Designing a minibinder for a DUF2294 protein

The target is a DUF2294 domain-containing protein from a Deltaproteobacteria bacterium. Its site is mostly helical, mixing hydrophobic side chains with polar and charged ones.

Target sequence: MGEFTRTKGEIEAAISEAIVRFEIDYMGRGPKEARSYIVEDIILVRLKGMLTPAEQHLTKTADGVDLIKKMRATIIDSARAEFSRVITNTTGIAVRDILTDISTDTGERIFVFILDRNLGRELTRKMSP

The starting binder has 63 residues, forming two helices joined by a loop: SKKYIEEKMKELESVLEFFDQYKKILEKLGIDDEELEEMFEKFMEEKRKEIEELEEEEEEEEQ

Predicted starting complex, target first:
């Protein structure tokens, strides 16, 4: 029943759960919703409800937006190795790069994890008779 | 106007709460980033000066 029997959807859910847990541990609070998508050799993670009430107030000015983005980027940059490990522990695949930003307009954060292997194709081949 | 100044003071208070929240997170994680601290201080100083200028203008108009 181990990793060799997991569906794409089960792996996507496991990624979402791991990222949410990590956000809570690192930021003290998690997103309101998380969804993950495996597309070829990348994993897209979409987190909603990321901004606190204080941050939502600050987004009313360009300077406030810049400050929020810099603060959150600083924390993410300090934790890049840990994010990579979360993905590798969940998928078994090394991460080459992480692209991420937060939208202050929507309160969402997007991660794109670039993998060393094509997980999407590997999962399709496993599911084919 | 007095209402406008009050709204700017509320913005400052919200910025202080933002800094407090993230400062605690940075301390918990052991992050020490001088550039970020300088950005915080510069932003706060600019907001304080803006409020002071508005208060001075209001006082001058009342005389």
């Amino acid at each position: 029943m181990g990793e060799f029997t997991r569906t794409k959807g089960e792996i996507e859910a496991a990624i979402s759960e791991a990222i949410v847990r990590f956000e809570i541990d690192y930021m003290g609070r998690g997103p309101k919703e998380a969804r993950s998508y495996i597309v070829e050799d990348i994993i897209l993670v979409r987190l909603k409800g990321m901004l606190t009430p204080a941050e939502q107030h600050l987004t009313k000015t360009a300077d406030g937006v810049d400050l929020i983005k810099k603060m959150r980027a600083t924390i993410i940059d300090s934790a890049r190795a840990e994010f990579s490990r979360v993905i590798t522990n969940t998928t078994g695949i090394a991460v080459r790069d992480i692209l991420t930003d937060i939208s202050t307009d929507t309160g969402e954060r997007i991660f794109v994890f670039i993998l060393d292997r094509n997980l999407g194709r590997e999962l399709t081949r496993k599911m084919s008779p | 106007s007095k209402k406008y100044i009050e709204e700017k003071m509320k913005e400052l208070e919200s910025v202080l709460e933002f800094f407090d929240q993230y400062k605690k997170i940075l301390e918990k994680l052991g992050i020490d980033d001088e550039e970020l601290e300088e950005m915080f201080e510069k932003f706060m100083e600019e907001k304080r000066k803006e409020i002071e200028e508005l208060e001075e203008e209001e006082e001058e108009e009342e005389q």

All structures and outcomes here are computed predictions, so experiments might tell a different story. Each mutant is built from the best design so far, the incumbent, and compared with it.

1. Problem: Does E35D/E46Y lose affinity for the target? Solution: Yes, predicted affinity falls. In the binder's second helix, Glu35 forms a salt bridge with target Lys70, while Glu46 sits near the like-charged target Asp63. The shorter aspartate may weaken that bridge, but the mutant cannot be placed reliably enough to tell.

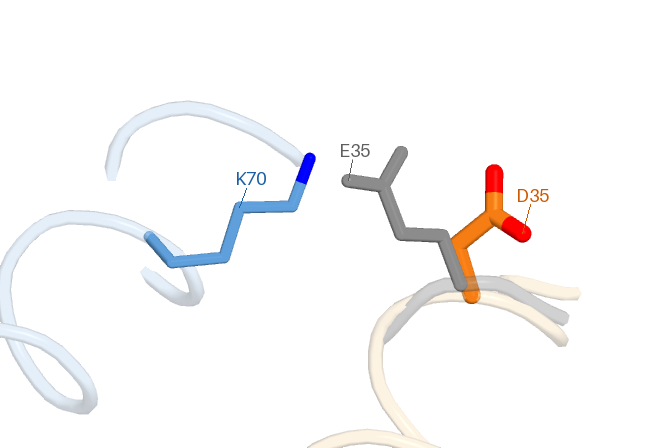
E35D beside target Lys70, overlaid on the earlier design's pose, with the old side chain gray, the new one orange and the target blue. Each close-up shows one of several predicted models, with close polar atoms joined by dashes; a bond that most other predictions lack is treated as absent in the text.

2. Problem: Does E17Y hold the target more firmly? Solution: No, less firmly, the prediction says. Glu17, in the binder's first helix, has no steady target contact, and the mutant's placement is uncertain, leaving the loss unexplained.

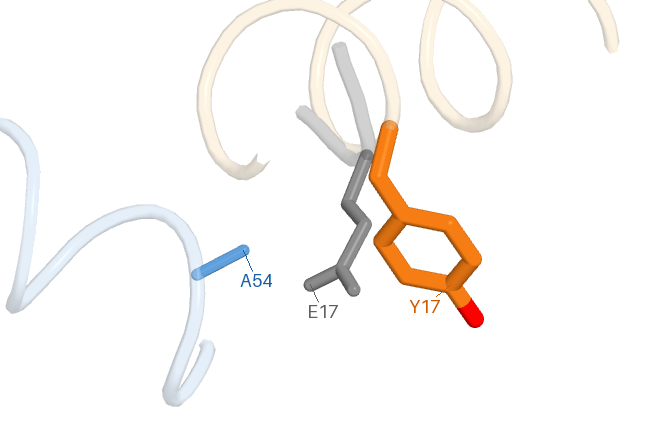
E17Y with target Ala54.

3. Problem: Is Q21H/K23M a help, a hindrance, or neither? Solution: Neither, really, for predicted binding. Both first-helix positions start without lasting contacts. Binder His21 adds a hydrogen bond to the backbone of target Met27, while binder Met23 stays unengaged. Burying polar groups has a cost, which may cancel the gain. The incumbent stays.

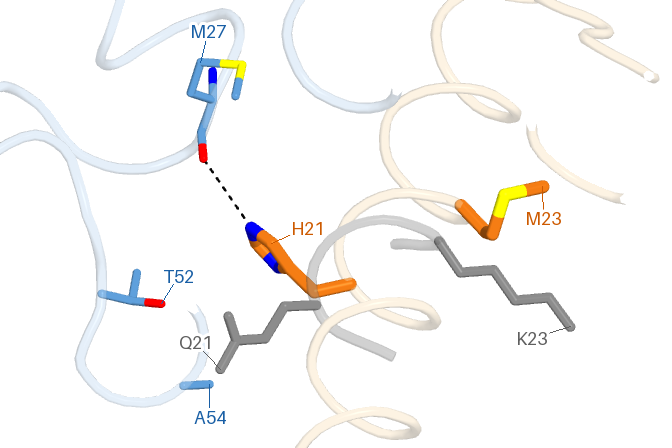
Q21H/K23M with target Met27, Thr52 and Ala54.

4. Problem: Does E17Y/F18Y cost affinity? Solution: No, predicted affinity is about the same, and the incumbent stays. Binder Phe18 rests against target Glu55, Leu58 and Met71, and tyrosine keeps an aromatic ring there. Since E17Y alone hurts, F18Y may compensate, though an unreliable pose makes that tentative.

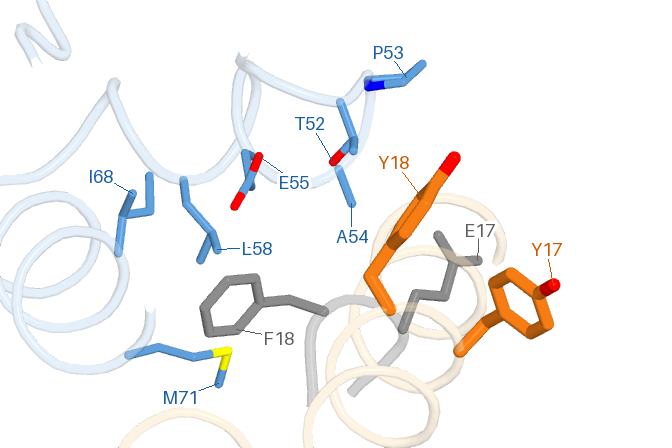
E17Y/F18Y with target residues including Glu55, Leu58 and Met71.

5. Problem: Does V15F/I25W tighten the hold? Solution: No, the modelled hold loosens. On the binder's first helix, Val15 meets target Leu58 and Ile25 meets target Met27. Large rings may crowd these spots, but no trustworthy pose emerges to show it.

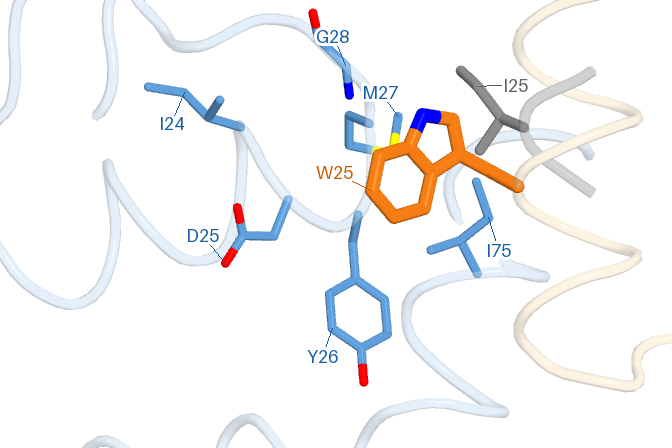
I25W with target residues including Tyr26, Met27 and Ile75.

6. Problem: What is the verdict on K8N? Solution: A predicted help, making this the new incumbent. Neither side chain at this first-helix position steadily touches the target. Elsewhere, binder Glu17 and Gln21 gain contacts with target Ala54 and Thr52, respectively, while binder Phe40 eases off target Leu67. The benefit is probably indirect.

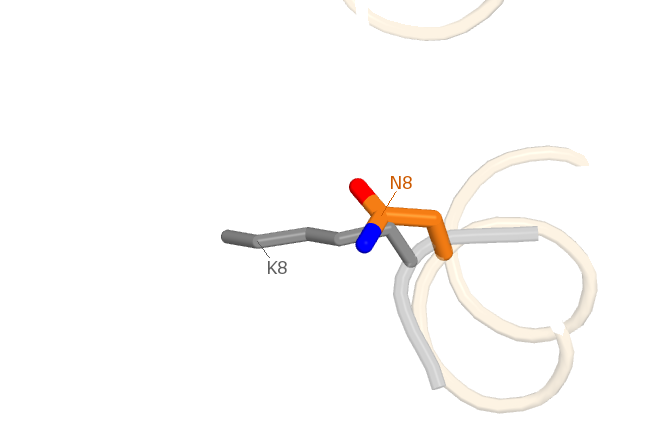
K8N, with no target residue close enough to draw.

7. Problem: Does Q21E/Y22F lose affinity? Solution: Yes, computed affinity drops. Binder Tyr22 hydrogen-bonds to target Glu55 and Arg72. Phenylalanine lacks the hydroxyl and loses both bonds, though it still touches target Met71 and Ile75. Binder position 21 trades a hydrogen bond with target Thr52 for a salt bridge with target Arg29. The missing hydroxyl is a plausible cause, but is not tested alone.

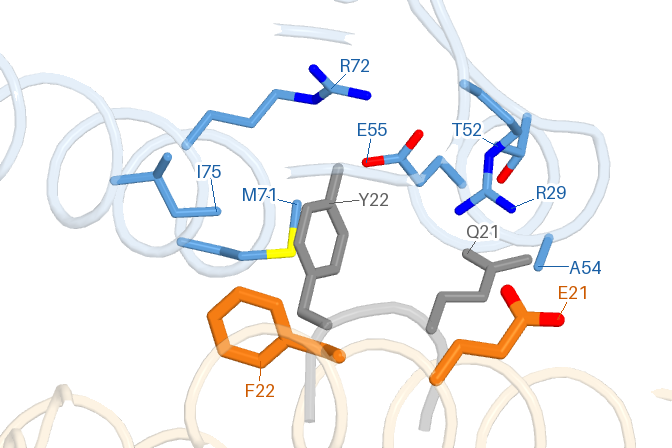
Q21E/Y22F with target residues including Arg29, Thr52, Glu55 and Arg72.

8. Problem: Is the target held more firmly with F43L? Solution: No, about as firmly in the prediction, so the incumbent stays. This second-helix leucine keeps contact with target Asp63 and adds target Leu67, while other contacts come and go. The aromatic ring appears dispensable.

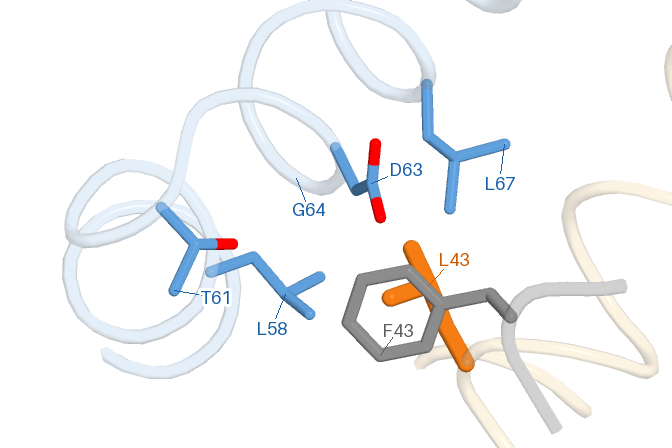
F43L with target residues including Asp63 and Leu67.

9. Problem: Does D33E/F40V help, hinder, or do neither? Solution: It hinders modelled binding. Asp33, in the binder's loop, forms a salt bridge with target Lys70 and touches target Thr74. Glutamate loses both despite its identical charge, suggesting that length matters. Binder Val40 meets target Leu67, which the phenylalanine only grazes, but the two effects cannot be separated.

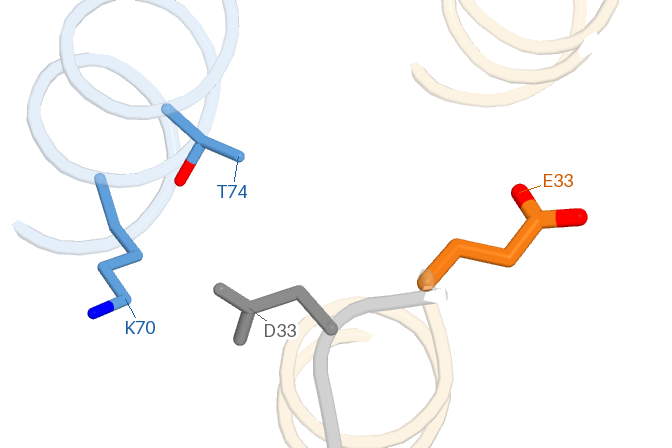
D33E with target Lys70 and Thr74.

10. Problem: Does F18S give up affinity? Solution: Yes, predicted affinity falls sharply. The incumbent's Phe18 nestles among target Glu55, Leu58, Leu67, Ile68 and Met71. Small, polar serine probably leaves this largely hydrophobic patch unfilled, although the mutant has no dependable pose.

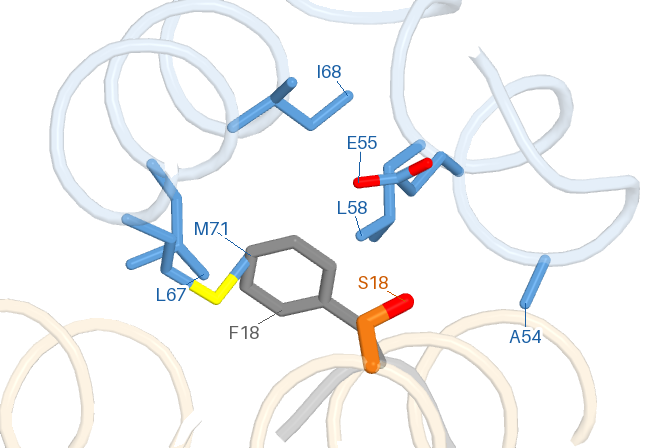
F18S with target residues including Leu58, Leu67, Ile68 and Met71.

11. Problem: Does F19L/F43V bind more firmly than the incumbent? Solution: Yes, far more firmly by prediction, and both substitutions carry forward. Binder position 19 switches from target Met71 to Leu58, and binder Val43 reaches target Leu67 as well as Asp63. Binder Glu11 and Val15 gain contacts with target His57, while binder Phe18 sheds some of its own. Smaller hydrophobic side chains may let the helices settle better, though neither substitution earns the credit alone.

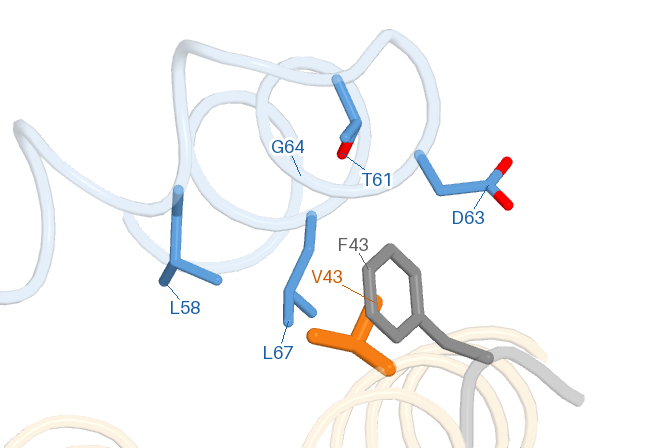
F43V with target residues including Leu58, Asp63 and Leu67.

12. Problem: Is L29N/E58L a help or a hindrance? Solution: A help to computed binding, and it becomes the incumbent. Late in the binder's first helix, Leu29 only brushes the target, whereas Asn29 lies against target Tyr26 and hydrogen-bonds to it. Binder position 58 stays unengaged, so the new bond is the likelier explanation, though it is not isolated.

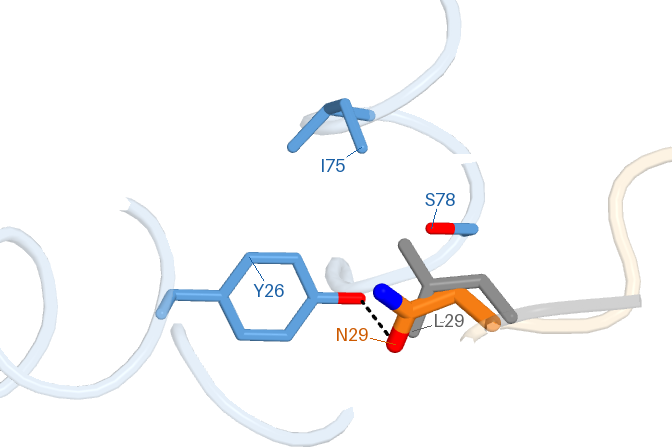
L29N with target Tyr26, Ile75 and Ser78.

13. Problem: Does E11G/L12D lose affinity? Solution: Yes, a loss is predicted. Glycine removes binder Glu11's hydrogen bond to target His57, although binder Asp12 forms one instead. Binder Lys47 also loses its bond to that histidine, and binder Leu19 leaves target Leu58. The replacement bond apparently cannot compensate.

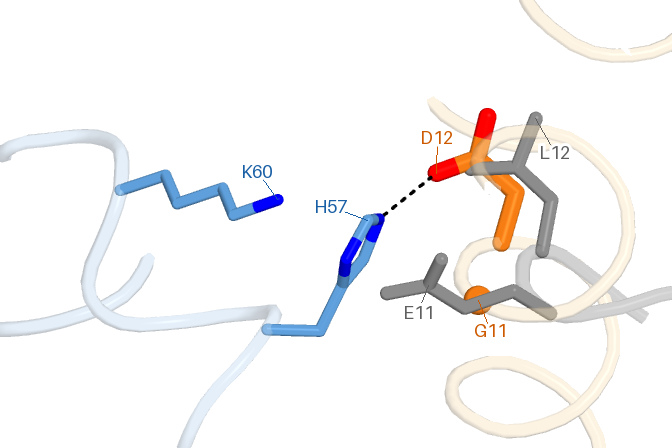
E11G/L12D with target His57 and Lys60.

14. Problem: Does L12D alone give a firmer hold? Solution: No, a weaker one is expected. Binder Leu12 skims target His57, and aspartate adds a hydrogen bond to it, so contacts do not explain the loss. Aspartate's lower helix propensity may unsettle the first helix.

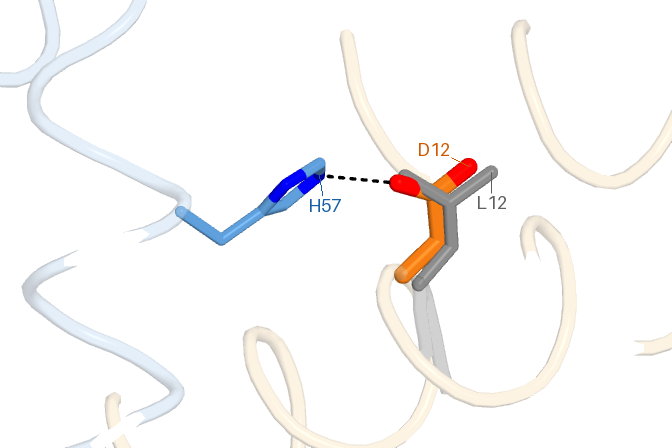
L12D with target His57.

15. Problem: What is the verdict on L12D/E50R? Solution: A predicted hindrance. This time binder Asp12 finds no steady partner, and second-helix position 50 has none before or after. The arginine seemingly fails to offset the cost of L12D.

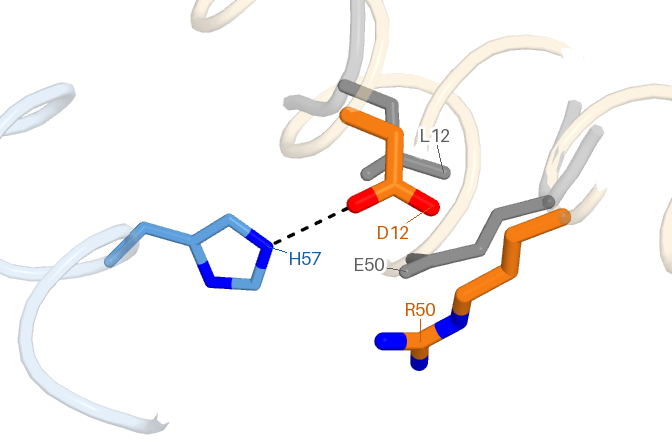
L12D/E50R with target His57.

16. Problem: Does E11G/F18L cost affinity? Solution: Yes, the computed loss is large. Binder Gly11 loses touch with target His57, while binder Leu18 keeps target Ala54 and Glu55 but no longer reaches Thr52 or Met71. Hydrophobicity without the ring's reach may be insufficient here.

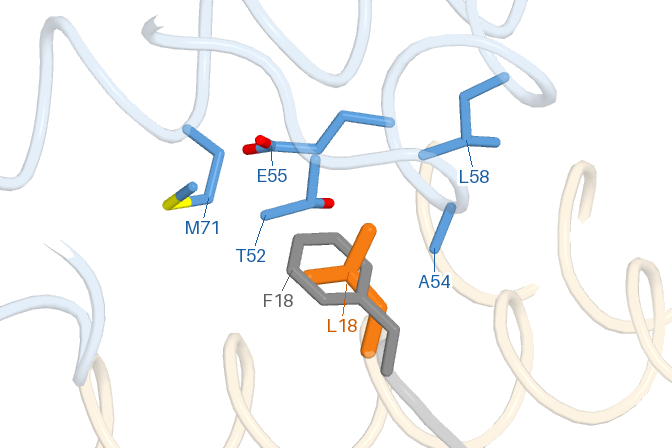
F18L with target Thr52, Ala54, Glu55, Leu58 and Met71.

17. Problem: Does E11G alone bind more firmly? Solution: No, less firmly in the model. Target His57 loses its hydrogen bonds with binder Glu11 and Lys47, and glycine may also loosen the helix. The loss is smaller than with E11G/F18L, suggesting that F18L adds its own damage.

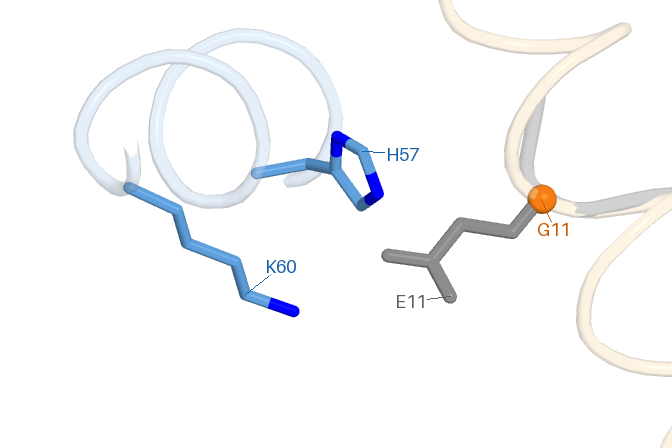
E11G with target His57 and Lys60.

18. Problem: Does E6K help, hinder, or do neither? Solution: Neither, by prediction, and the incumbent stays. This early first-helix position has no lasting target contact with either charge, which probably explains its tolerance.

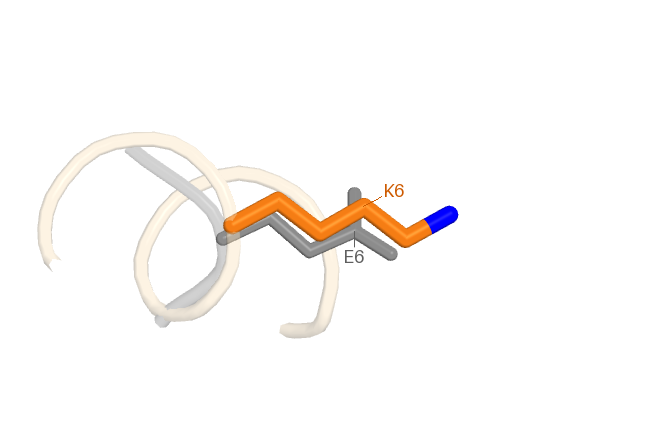
E6K, with no target residue close enough to draw.

The best design carries K8N/F19L/L29N/F43V/E58L and is predicted to bind far better than the start: SKKYIEENMKELESVLEFLDQYKKILEKNGIDDEELEEMFEKVMEEKRKEIEELEEELEEEEQ

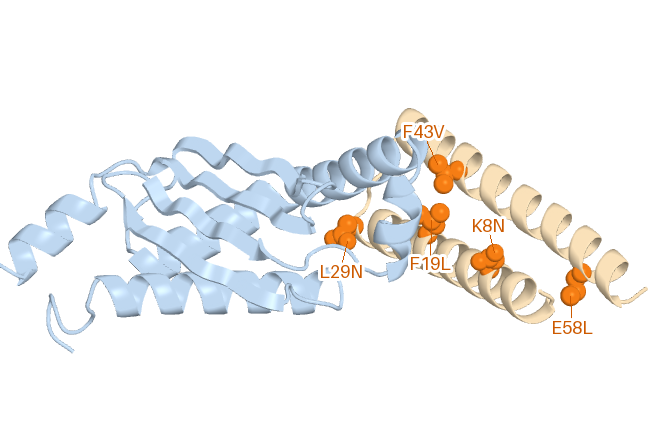
The final complex, with the target pale blue, the binder pale orange and the substituted side chains as orange spheres.

For this target, the predictions favor an aromatic ring at binder position 18, against target Glu55 and Met71, with binder Tyr22 retained nearby. Around them they favor modest hydrophobic side chains: binder Val15 and Leu19 against target Leu58, and binder Val43 against target Leu67. The gain from Leu19 and Val43 is seen only as a pair.

The favored polar contacts join binder Glu11 and Lys47 to target His57, binder Asn29 to target Tyr26, and binder Asp33 and Glu35 to target Lys70. In the binder, the predictions argue against shrinking Phe18, and against Gly11, Asp12 or Tyr17. Paired substitutions also caution against bulky rings at 15 and 25, removing Tyr22's hydroxyl, or changing the length of the acids at 33 and 35.